# Substitutions in a nanobody directed at a CMD domain protein

The target was a CMD domain protein, with the sequence: MTLIETLASVRPGSALAEAMGKRAEILRLSEAAHDAVLLPRDPGGLSHGLRAALAARMARHNRSPALTSHYDTLVARADEPATALLAEPDTNVADPRTAEIVRHADRLTVAPRDATRAHVEALRQVGVTDADIVRLAELAAFVNYQVRVLAGLRLLGEMR

The starting nanobody, numbered sequentially along its chain, was: QVQLVETGGGLVQPGGSLRLSCTASGFTVPGRTSYWVRQAPGKGLEWLSGIWSRGGKISYARSVKGRFTISRDNAKNTLYLQMNSLQPDDTAVYFCVKLVLEEEEDYAIFYWGQGTQVTVSS

Here is the predicted structure of the unmutated complex.
């Protein structure tokens, strides 16, 4: 079973499992997108551990237990003790670059329409590259996509 | 059931030292990824230091590097934080945290202690 089916608690043999099976290409592409966003071969300035912690943090902001559990597992597997507790929304770090990345991730998750040019400039001032700003936006967009898909699948499962 | 209990907090004068201990009880496996965090009055949680479950890699927040030292004793299932050169802005509740990965069931849990108060005042 694909990651999305597991996270949505889709039962094998159910009507929902059969309907999702007819969209196998979409499920495969979603799983490949997860690995490209969370576990890229070239992470740039957003390490695998930082990506996992930010994803877990975003999952907590969205109150998604399934995504929270999944991304906490990735945090635990990452080789990055300095970033792991960023998974908790109330946790901050003194490092200016990391602090600004975390602030921007929270903004993109909770109030994406409030992002401004000044916020992007603040990231540049602490040494976040334009490529990493895009990577951060991609991570936030992907986690938001997962939240919406899982909510939709949960609703469909309840319509048995 | 897993419990983490912090001890060693208290009142200390500026420039002083304290050693915090965090003892795990229950069915927690020793050597798991562990952290110290603090929460000053009216503020969010601040990560201070972590020690990784494999190989013992250690990291510190810039605010405490050189003053604080994390260590652990796996035989006693105890995590330590040696705090030197304490200043009033180190006043906070200090928590230990353990991240436990259950590989057979493919999930992870953050276990938190109840915290110990450290007050730095003349």
């Amino acid at each position: 079973m694909t990651l999305i089916e597991t996270l949505a608690s889709v039962r094998p043999g159910s009507a929902l499992a059969e309907a999702m099976g007819k969209r196998a290409e979409i499920l495969r592409l979603s799983e490949a997108a997860h690995d490209a966003v969370l576990l890229p071969r070239d992470p740039g300035g957003l390490s695998h551990g930082l990506r996992a912690a930010l994803a877990a943090r975003m999952a907590r902001h969205n109150r998604s237990p399934a995504l929270t559990s999944h991304y906490d597992t990735l945090v635990a597997r990452a080789d990055e003790p300095a970033t792991a507790l960023l998974a908790e929304p109330d946790t901050n770090v003194a490092d200016p670059r990391t602090a600004e990345i975390v602030r921007h991730a929270d903004r993109l998750t909770v109030a994406p329409r409030d992002a401004t040019r000044a916020h992007v400039e603040a990231l540049r001032q602490v040494g976040v590259t334009d490529a990493d700003i895009v990577r951060l936006a991609e991570l936030a967009a992907f986690v938001n996509y997962q939240v919406r898909v899982l909510a939709g699948l949960r609703l469909l499962g309840e319509m048995r | 059931q897993v419990q983490l209990v912090e001890t060693g907090g208290g009142l200390v004068q500026p420039g002083g030292s304290l050693r915090l201990s965090c003892t795990a009880s229950g069915f927690t496996v020793p050597g798991r990824t562990s952290y110290w965090v603090r929460q000053a009055p009216g503020k969010g949680l601040e990560w201070l230091s972590g020690i990784w479950s494999r190989g013992g890699k250690i990291s510190y927040a810039r605010s405490v590097k050189g003053r604080f030292t994390i260590s652990r004793d796996n035989a006693k299932n105890t995590l330590y934080l040696q705090m030197n050169s304490l200043q009033p802005d180190d006043t906070a509740v200090y928590f230990c945290v353990k991240l436990v990965l259950e590989e057979e069931e493919d999930y992870a849990i953050f276990y938190w202690g109840q915290g110990t108060q450290v007050t730095v005042s003349s």

All structures and outcomes described here come from computation rather than measurement.

## Round 1: isoleucine in place of Tyr107

Isoleucine in place of Tyr107, in the binder's CDR3, was predicted to be neutral. Tyrosine had only grazed target Ser69 and Thr73, and isoleucine still brushed Thr73, so little contact changed. The starting design remained the baseline.

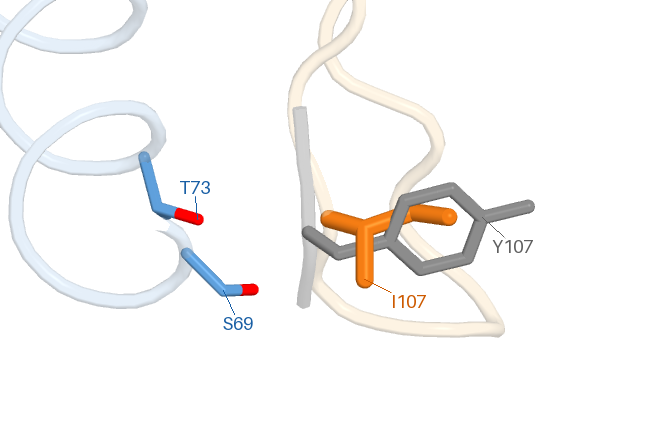
Isoleucine (orange) in place of Tyr107 (gray), with target Ser69 and Thr73 (blue). Dashes in these pictures mark polar contacts in a single prediction; the text counts only contacts that most of the models share.

## Round 2: histidine in place of Ala108

Computed binding went down with histidine in place of Ala108 in CDR3. The alanine had rested against target Asp72, perhaps leaving too little room for a ring, although the variant could not be placed reliably. Alanine was retained.

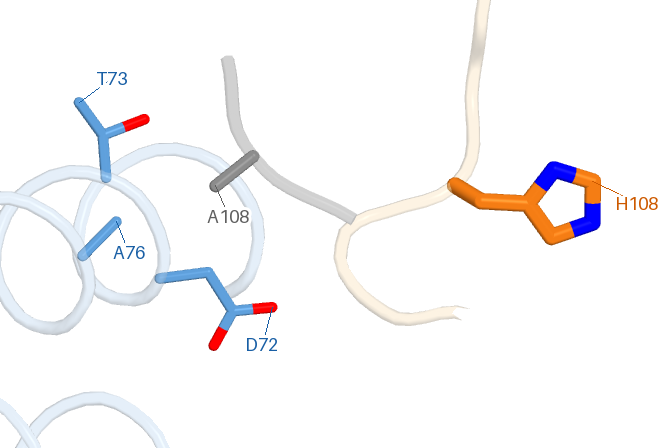
Histidine in place of Ala108, overlaid on the earlier pose, with target Asp72, Thr73 and Ala76.

## Round 3: tryptophan, isoleucine and tyrosine in place of Lys57, Leu101 and Asp106

Tryptophan in place of Lys57 (CDR2), with isoleucine and tyrosine in place of Leu101 and Asp106 (CDR3), was predicted to be deleterious. Lys57 had lain against target Pro81, and Leu101 against target Ala76. Asp106 had made a backbone hydrogen bond to target Thr73 and a salt bridge to target Arg77. Tyrosine cannot supply that charge, but with no dependable model of the variant, the cause stayed uncertain. The baseline stood.

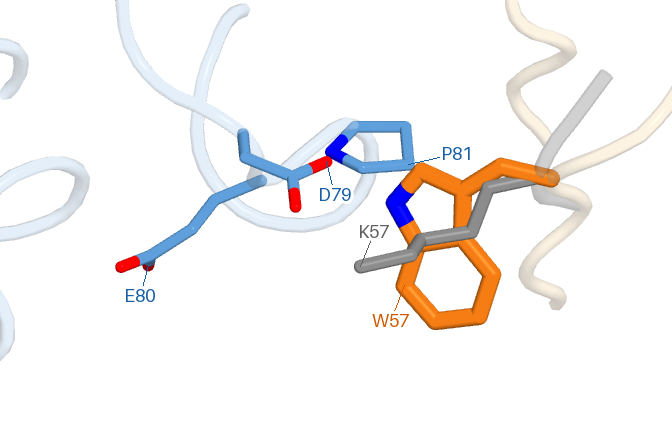
Tryptophan in place of Lys57, overlaid on the earlier pose, with target Asp79, Glu80 and Pro81.

## Round 4: asparagine in place of Trp52

With asparagine in place of Trp52 in CDR2, the modelled interaction became much stronger. Both side chains lay against target Asp79 and Pro81, but the binder's Ser53 now hydrogen-bonded to Asp79 through backbone and side chain. A smaller, polar residue may have let CDR2 settle against this acidic loop. The variant became the baseline.

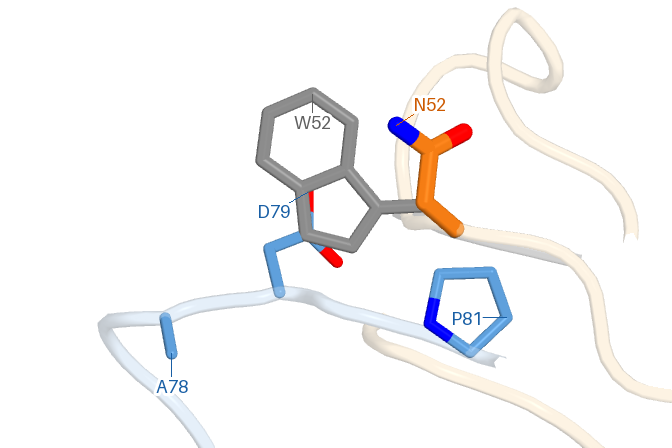
Asparagine in place of Trp52, with target Ala78, Asp79 and Pro81.

## Round 5: isoleucine in place of Tyr107

On the new baseline, isoleucine in place of Tyr107 had a negative predicted effect. Both residues merely skimmed target Ser69 and Thr73, so the contacts did not explain the difference from round 1. Tyrosine stayed.

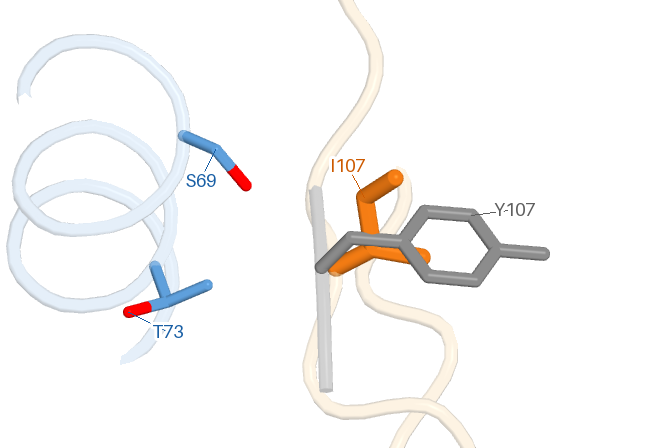
Isoleucine in place of Tyr107, with target Ser69 and Thr73.

## Round 6: arginine in place of Phe110

Arginine in place of Phe110, in CDR3, was predicted to be beneficial. The ring had packed against target Asp72, Leu85 and Ala87. Arginine instead formed a salt bridge with target Glu88 and a hydrogen bond to the backbone of target Ala84, while the binder's Val37 and Trp47 gained contacts. These gains apparently outweighed the nearby positive charge of target Arg60. Arginine was carried forward.

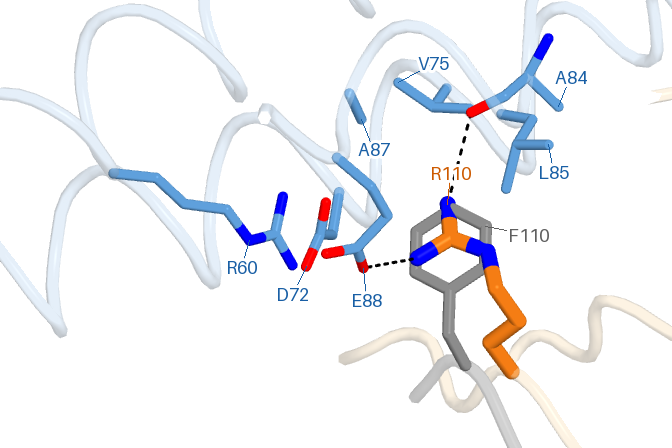
Arginine in place of Phe110, with target Arg60, Asp72, Ala84, Leu85 and Glu88.

## Round 7: leucine, aspartate and valine in place of Gly50, Lys57 and Leu99

Leucine and aspartate in place of Gly50 and Lys57 (CDR2), with valine in place of Leu99 (CDR3), sent computed binding sharply down. Gly50 had grazed target Pro81, Lys57 had leaned on it, and Leu99 had covered target Val75 and Ala76. Crowding, added negative charge near an acidic loop and shorter hydrophobic reach were all possible causes, but the variant's pose was uncertain. None of the substitutions was kept.

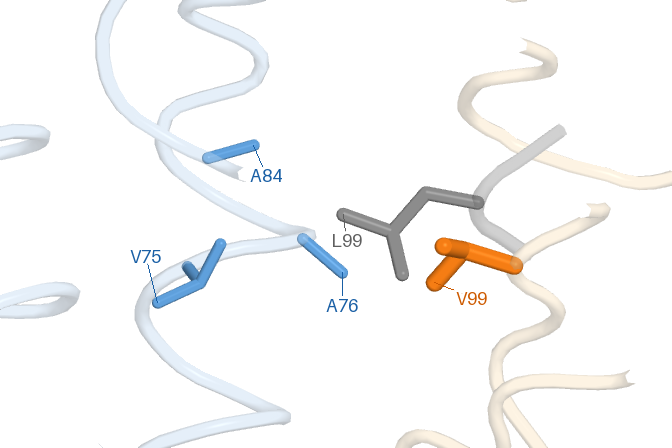
Valine in place of Leu99, with target Val75, Ala76 and Ala84.

## Round 8: alanine in place of Tyr35

Alanine in place of Tyr35, in CDR1, left computed binding about level. Tyrosine had touched target Ala84 and Leu85, whereas alanine reached only Leu85. The binder's Thr33 took up contact with Ala84, possibly compensating. The baseline was unchanged.

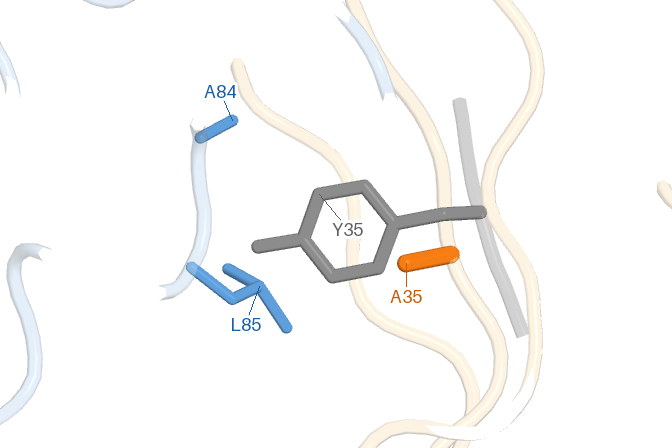
Alanine in place of Tyr35, with target Ala84 and Leu85.

## Round 9: valine, arginine and leucine in place of Arg32, Asn52 and Arg110

Valine in place of Arg32 (CDR1), arginine in place of Asn52 and leucine in place of Arg110 together weakened the modelled interaction. Position 32 lost its contact with target Ala76, and position 110 its polar links to target Ala84 and Glu88. Arg52 gained a hydrogen bond to the backbone of target Asp79, seemingly too little to compensate, though the individual effects were not separated. The set was dropped.

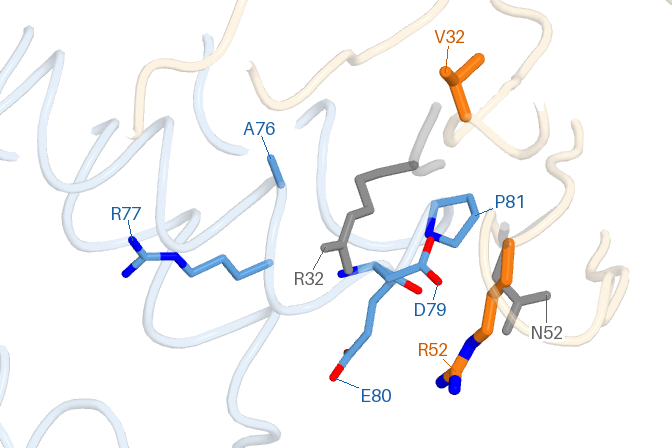
Arginine in place of Asn52 and valine in place of Arg32, with target Ala76, Asp79 and Pro81.

## Round 10: phenylalanine in place of Tyr35

The predicted effect of phenylalanine in place of Tyr35 was neutral. Either ring lay against target Ala84 and Leu85, suggesting that the hydroxyl contributed little. The baseline kept tyrosine.

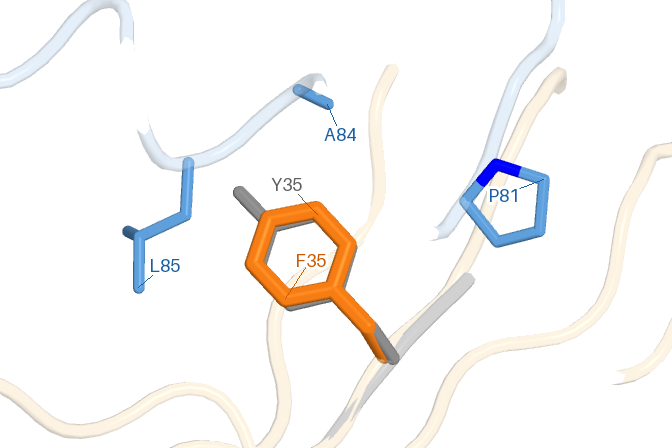
Phenylalanine in place of Tyr35, with target Pro81, Ala84 and Leu85.

## Round 11: tyrosine in place of Thr33

Tyrosine in place of Thr33, in CDR1, was predicted to be strongly deleterious. Threonine had hydrogen-bonded to target Asp79 and the Glu80 backbone, and touched Pro81. Tyrosine reached further, to target Val75, Ala76 and Ala84, but the binder's Ser53 lost its bonds to Asp79. The bulky ring may have disturbed the fit around this loop despite its wider contact. It was not kept.

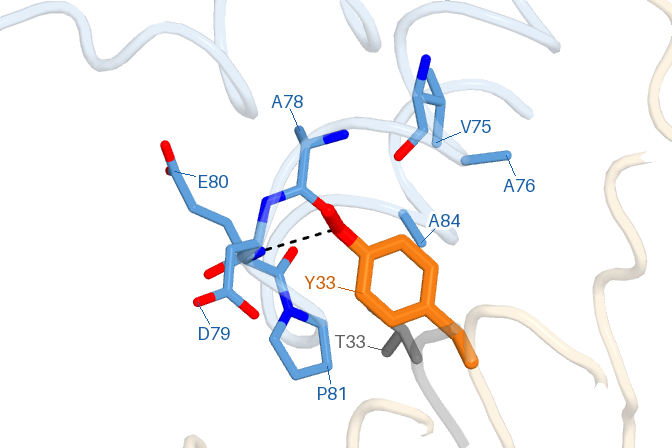
Tyrosine in place of Thr33, with target Val75, Asp79, Glu80 and Pro81.

## Round 12: leucine, tyrosine and isoleucine in place of Thr33, Glu102 and Tyr107

With leucine in place of Thr33, tyrosine in place of Glu102 (CDR3) and isoleucine in place of Tyr107, computed binding went up. Leucine traded threonine's hydrogen bonds for packing along target Asp79, Glu80 and Pro81. Position 102 made no lasting contact before or after, and position 107 remained marginal. The binder's Glu103 and Asp106 gained salt bridges to target Arg77, and its Asn52 replaced Ser53 in hydrogen-bonding to Asp79. No single substitution could be credited, and all three entered the baseline.

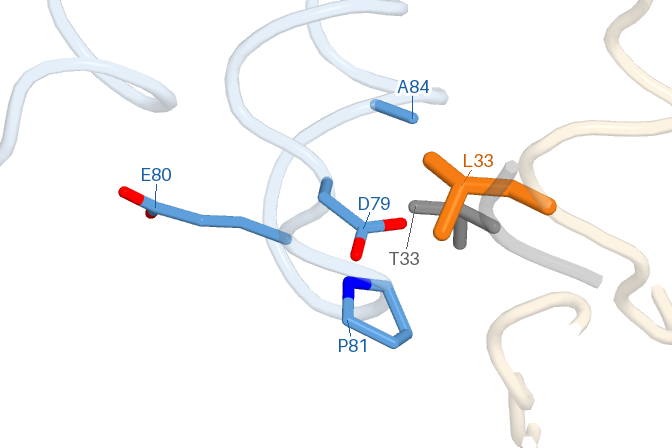
Leucine in place of Thr33, with target Asp79, Glu80, Pro81 and Ala84.

## Round 13: phenylalanine in place of Arg110

Restoring phenylalanine in place of Arg110 was predicted to be neutral. Polar links to target Ala84 and Glu88 gave way to packing against target Asp72, Leu85 and Ala87. Arginine's advantage in round 6 thus seemed to depend on the surrounding sequence. It remained in the baseline.

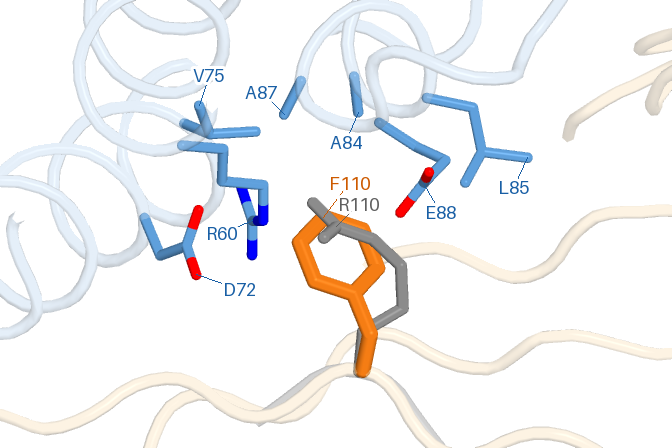
Phenylalanine in place of Arg110, with target Asp72, Leu85, Ala87 and Glu88.

## Round 14: tryptophan, histidine and tryptophan in place of Arg32, Leu33 and Tyr35

Tryptophans in place of Arg32 and Tyr35, with histidine in place of Leu33, had a negative predicted effect. Position 32 lost target Ala76, while the other two kept their packing partners and His33 added a hydrogen bond to the backbone of target Glu80. The lost contact or the added bulk in CDR1 may have been responsible. The baseline stood.

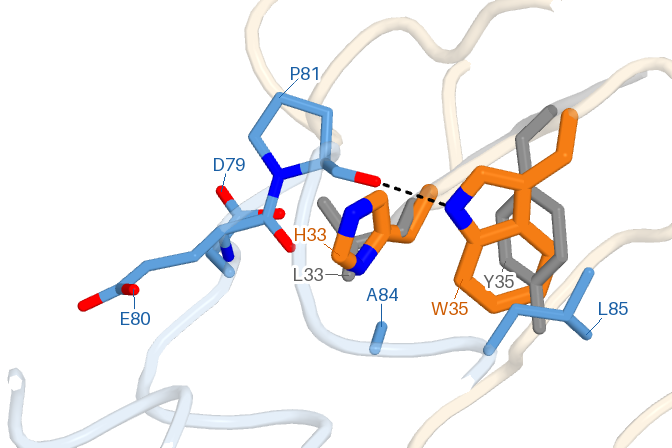
Histidine in place of Leu33 and tryptophan in place of Tyr35, with target Glu80, Pro81, Ala84 and Leu85.

## Round 15: phenylalanine in place of Ser59

Phenylalanine in place of Ser59, in CDR2, scarcely changed computed binding. Serine had touched target Ala82, and the ring added target Pro81 and Leu85. The binder's Arg32, Val37 and Leu45 lost contacts, however, perhaps cancelling the gain. Serine stayed.

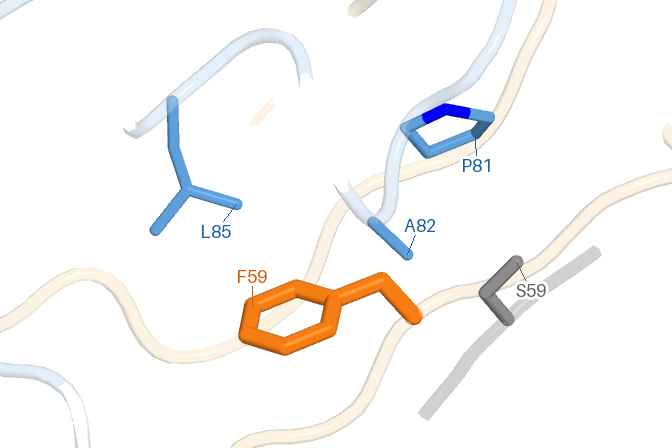
Phenylalanine in place of Ser59, with target Pro81, Ala82 and Leu85.

## Round 16: tyrosine in place of Arg110

With tyrosine in place of Arg110, the modelled interaction was about as strong as before. Tyrosine kept the hydrogen bond to the backbone of target Ala84, and its packing against target Asp72 and Leu85 plausibly offset the lost salt bridge to Glu88. Arginine was retained.

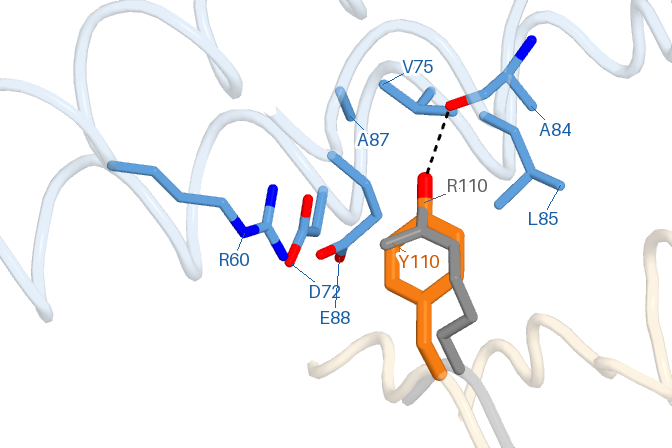
Tyrosine in place of Arg110, with target Asp72, Ala84, Leu85 and Glu88.

## The final design and the target's preferences

The best design was the round 12 variant, carrying Leu33, Asn52, Tyr102, Ile107 and Arg110. Its interface was modelled with confidence, and its predicted binding was far stronger than that of the starting nanobody.

Its sequence was: QVQLVETGGGLVQPGGSLRLSCTASGFTVPGRLSYWVRQAPGKGLEWLSGINSRGGKISYARSVKGRFTISRDNAKNTLYLQMNSLQPDDTAVYFCVKLVLYEEEDIAIRYWGQGTQVTVSS

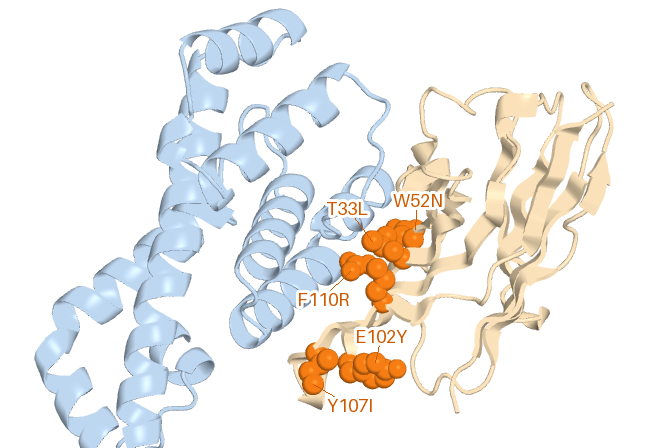
The final complex, with the target pale blue, the binder pale orange and side chains that differ from the start as orange spheres.

The predictions favored nonpolar cover for the target's helices, with binder Leu99 and Leu101 around target Ala76, and framework Val37, Trp47 and Trp112 on target Leu85. Polar contacts completed the site: acidic CDR3 residues paired with target Arg77, and the backbone of binder Leu45 with that of target Asp90 and Asn92.

The clearest single gain came from small, polar asparagine at binder position 52, facing target Asp79. Position 33 accommodated threonine or, alongside other substitutions, leucine. Position 110 accepted arginine or an aromatic ring in the final context, and positions 35 and 59 tolerated both small and aromatic side chains.

The predictions disfavored tryptophan at 52, tyrosine at 33 and histidine at 108, along with the combined substitutions that replaced binder Arg32 or Lys57. A larger side chain that touched more of the target was not, by itself, enough to raise computed binding.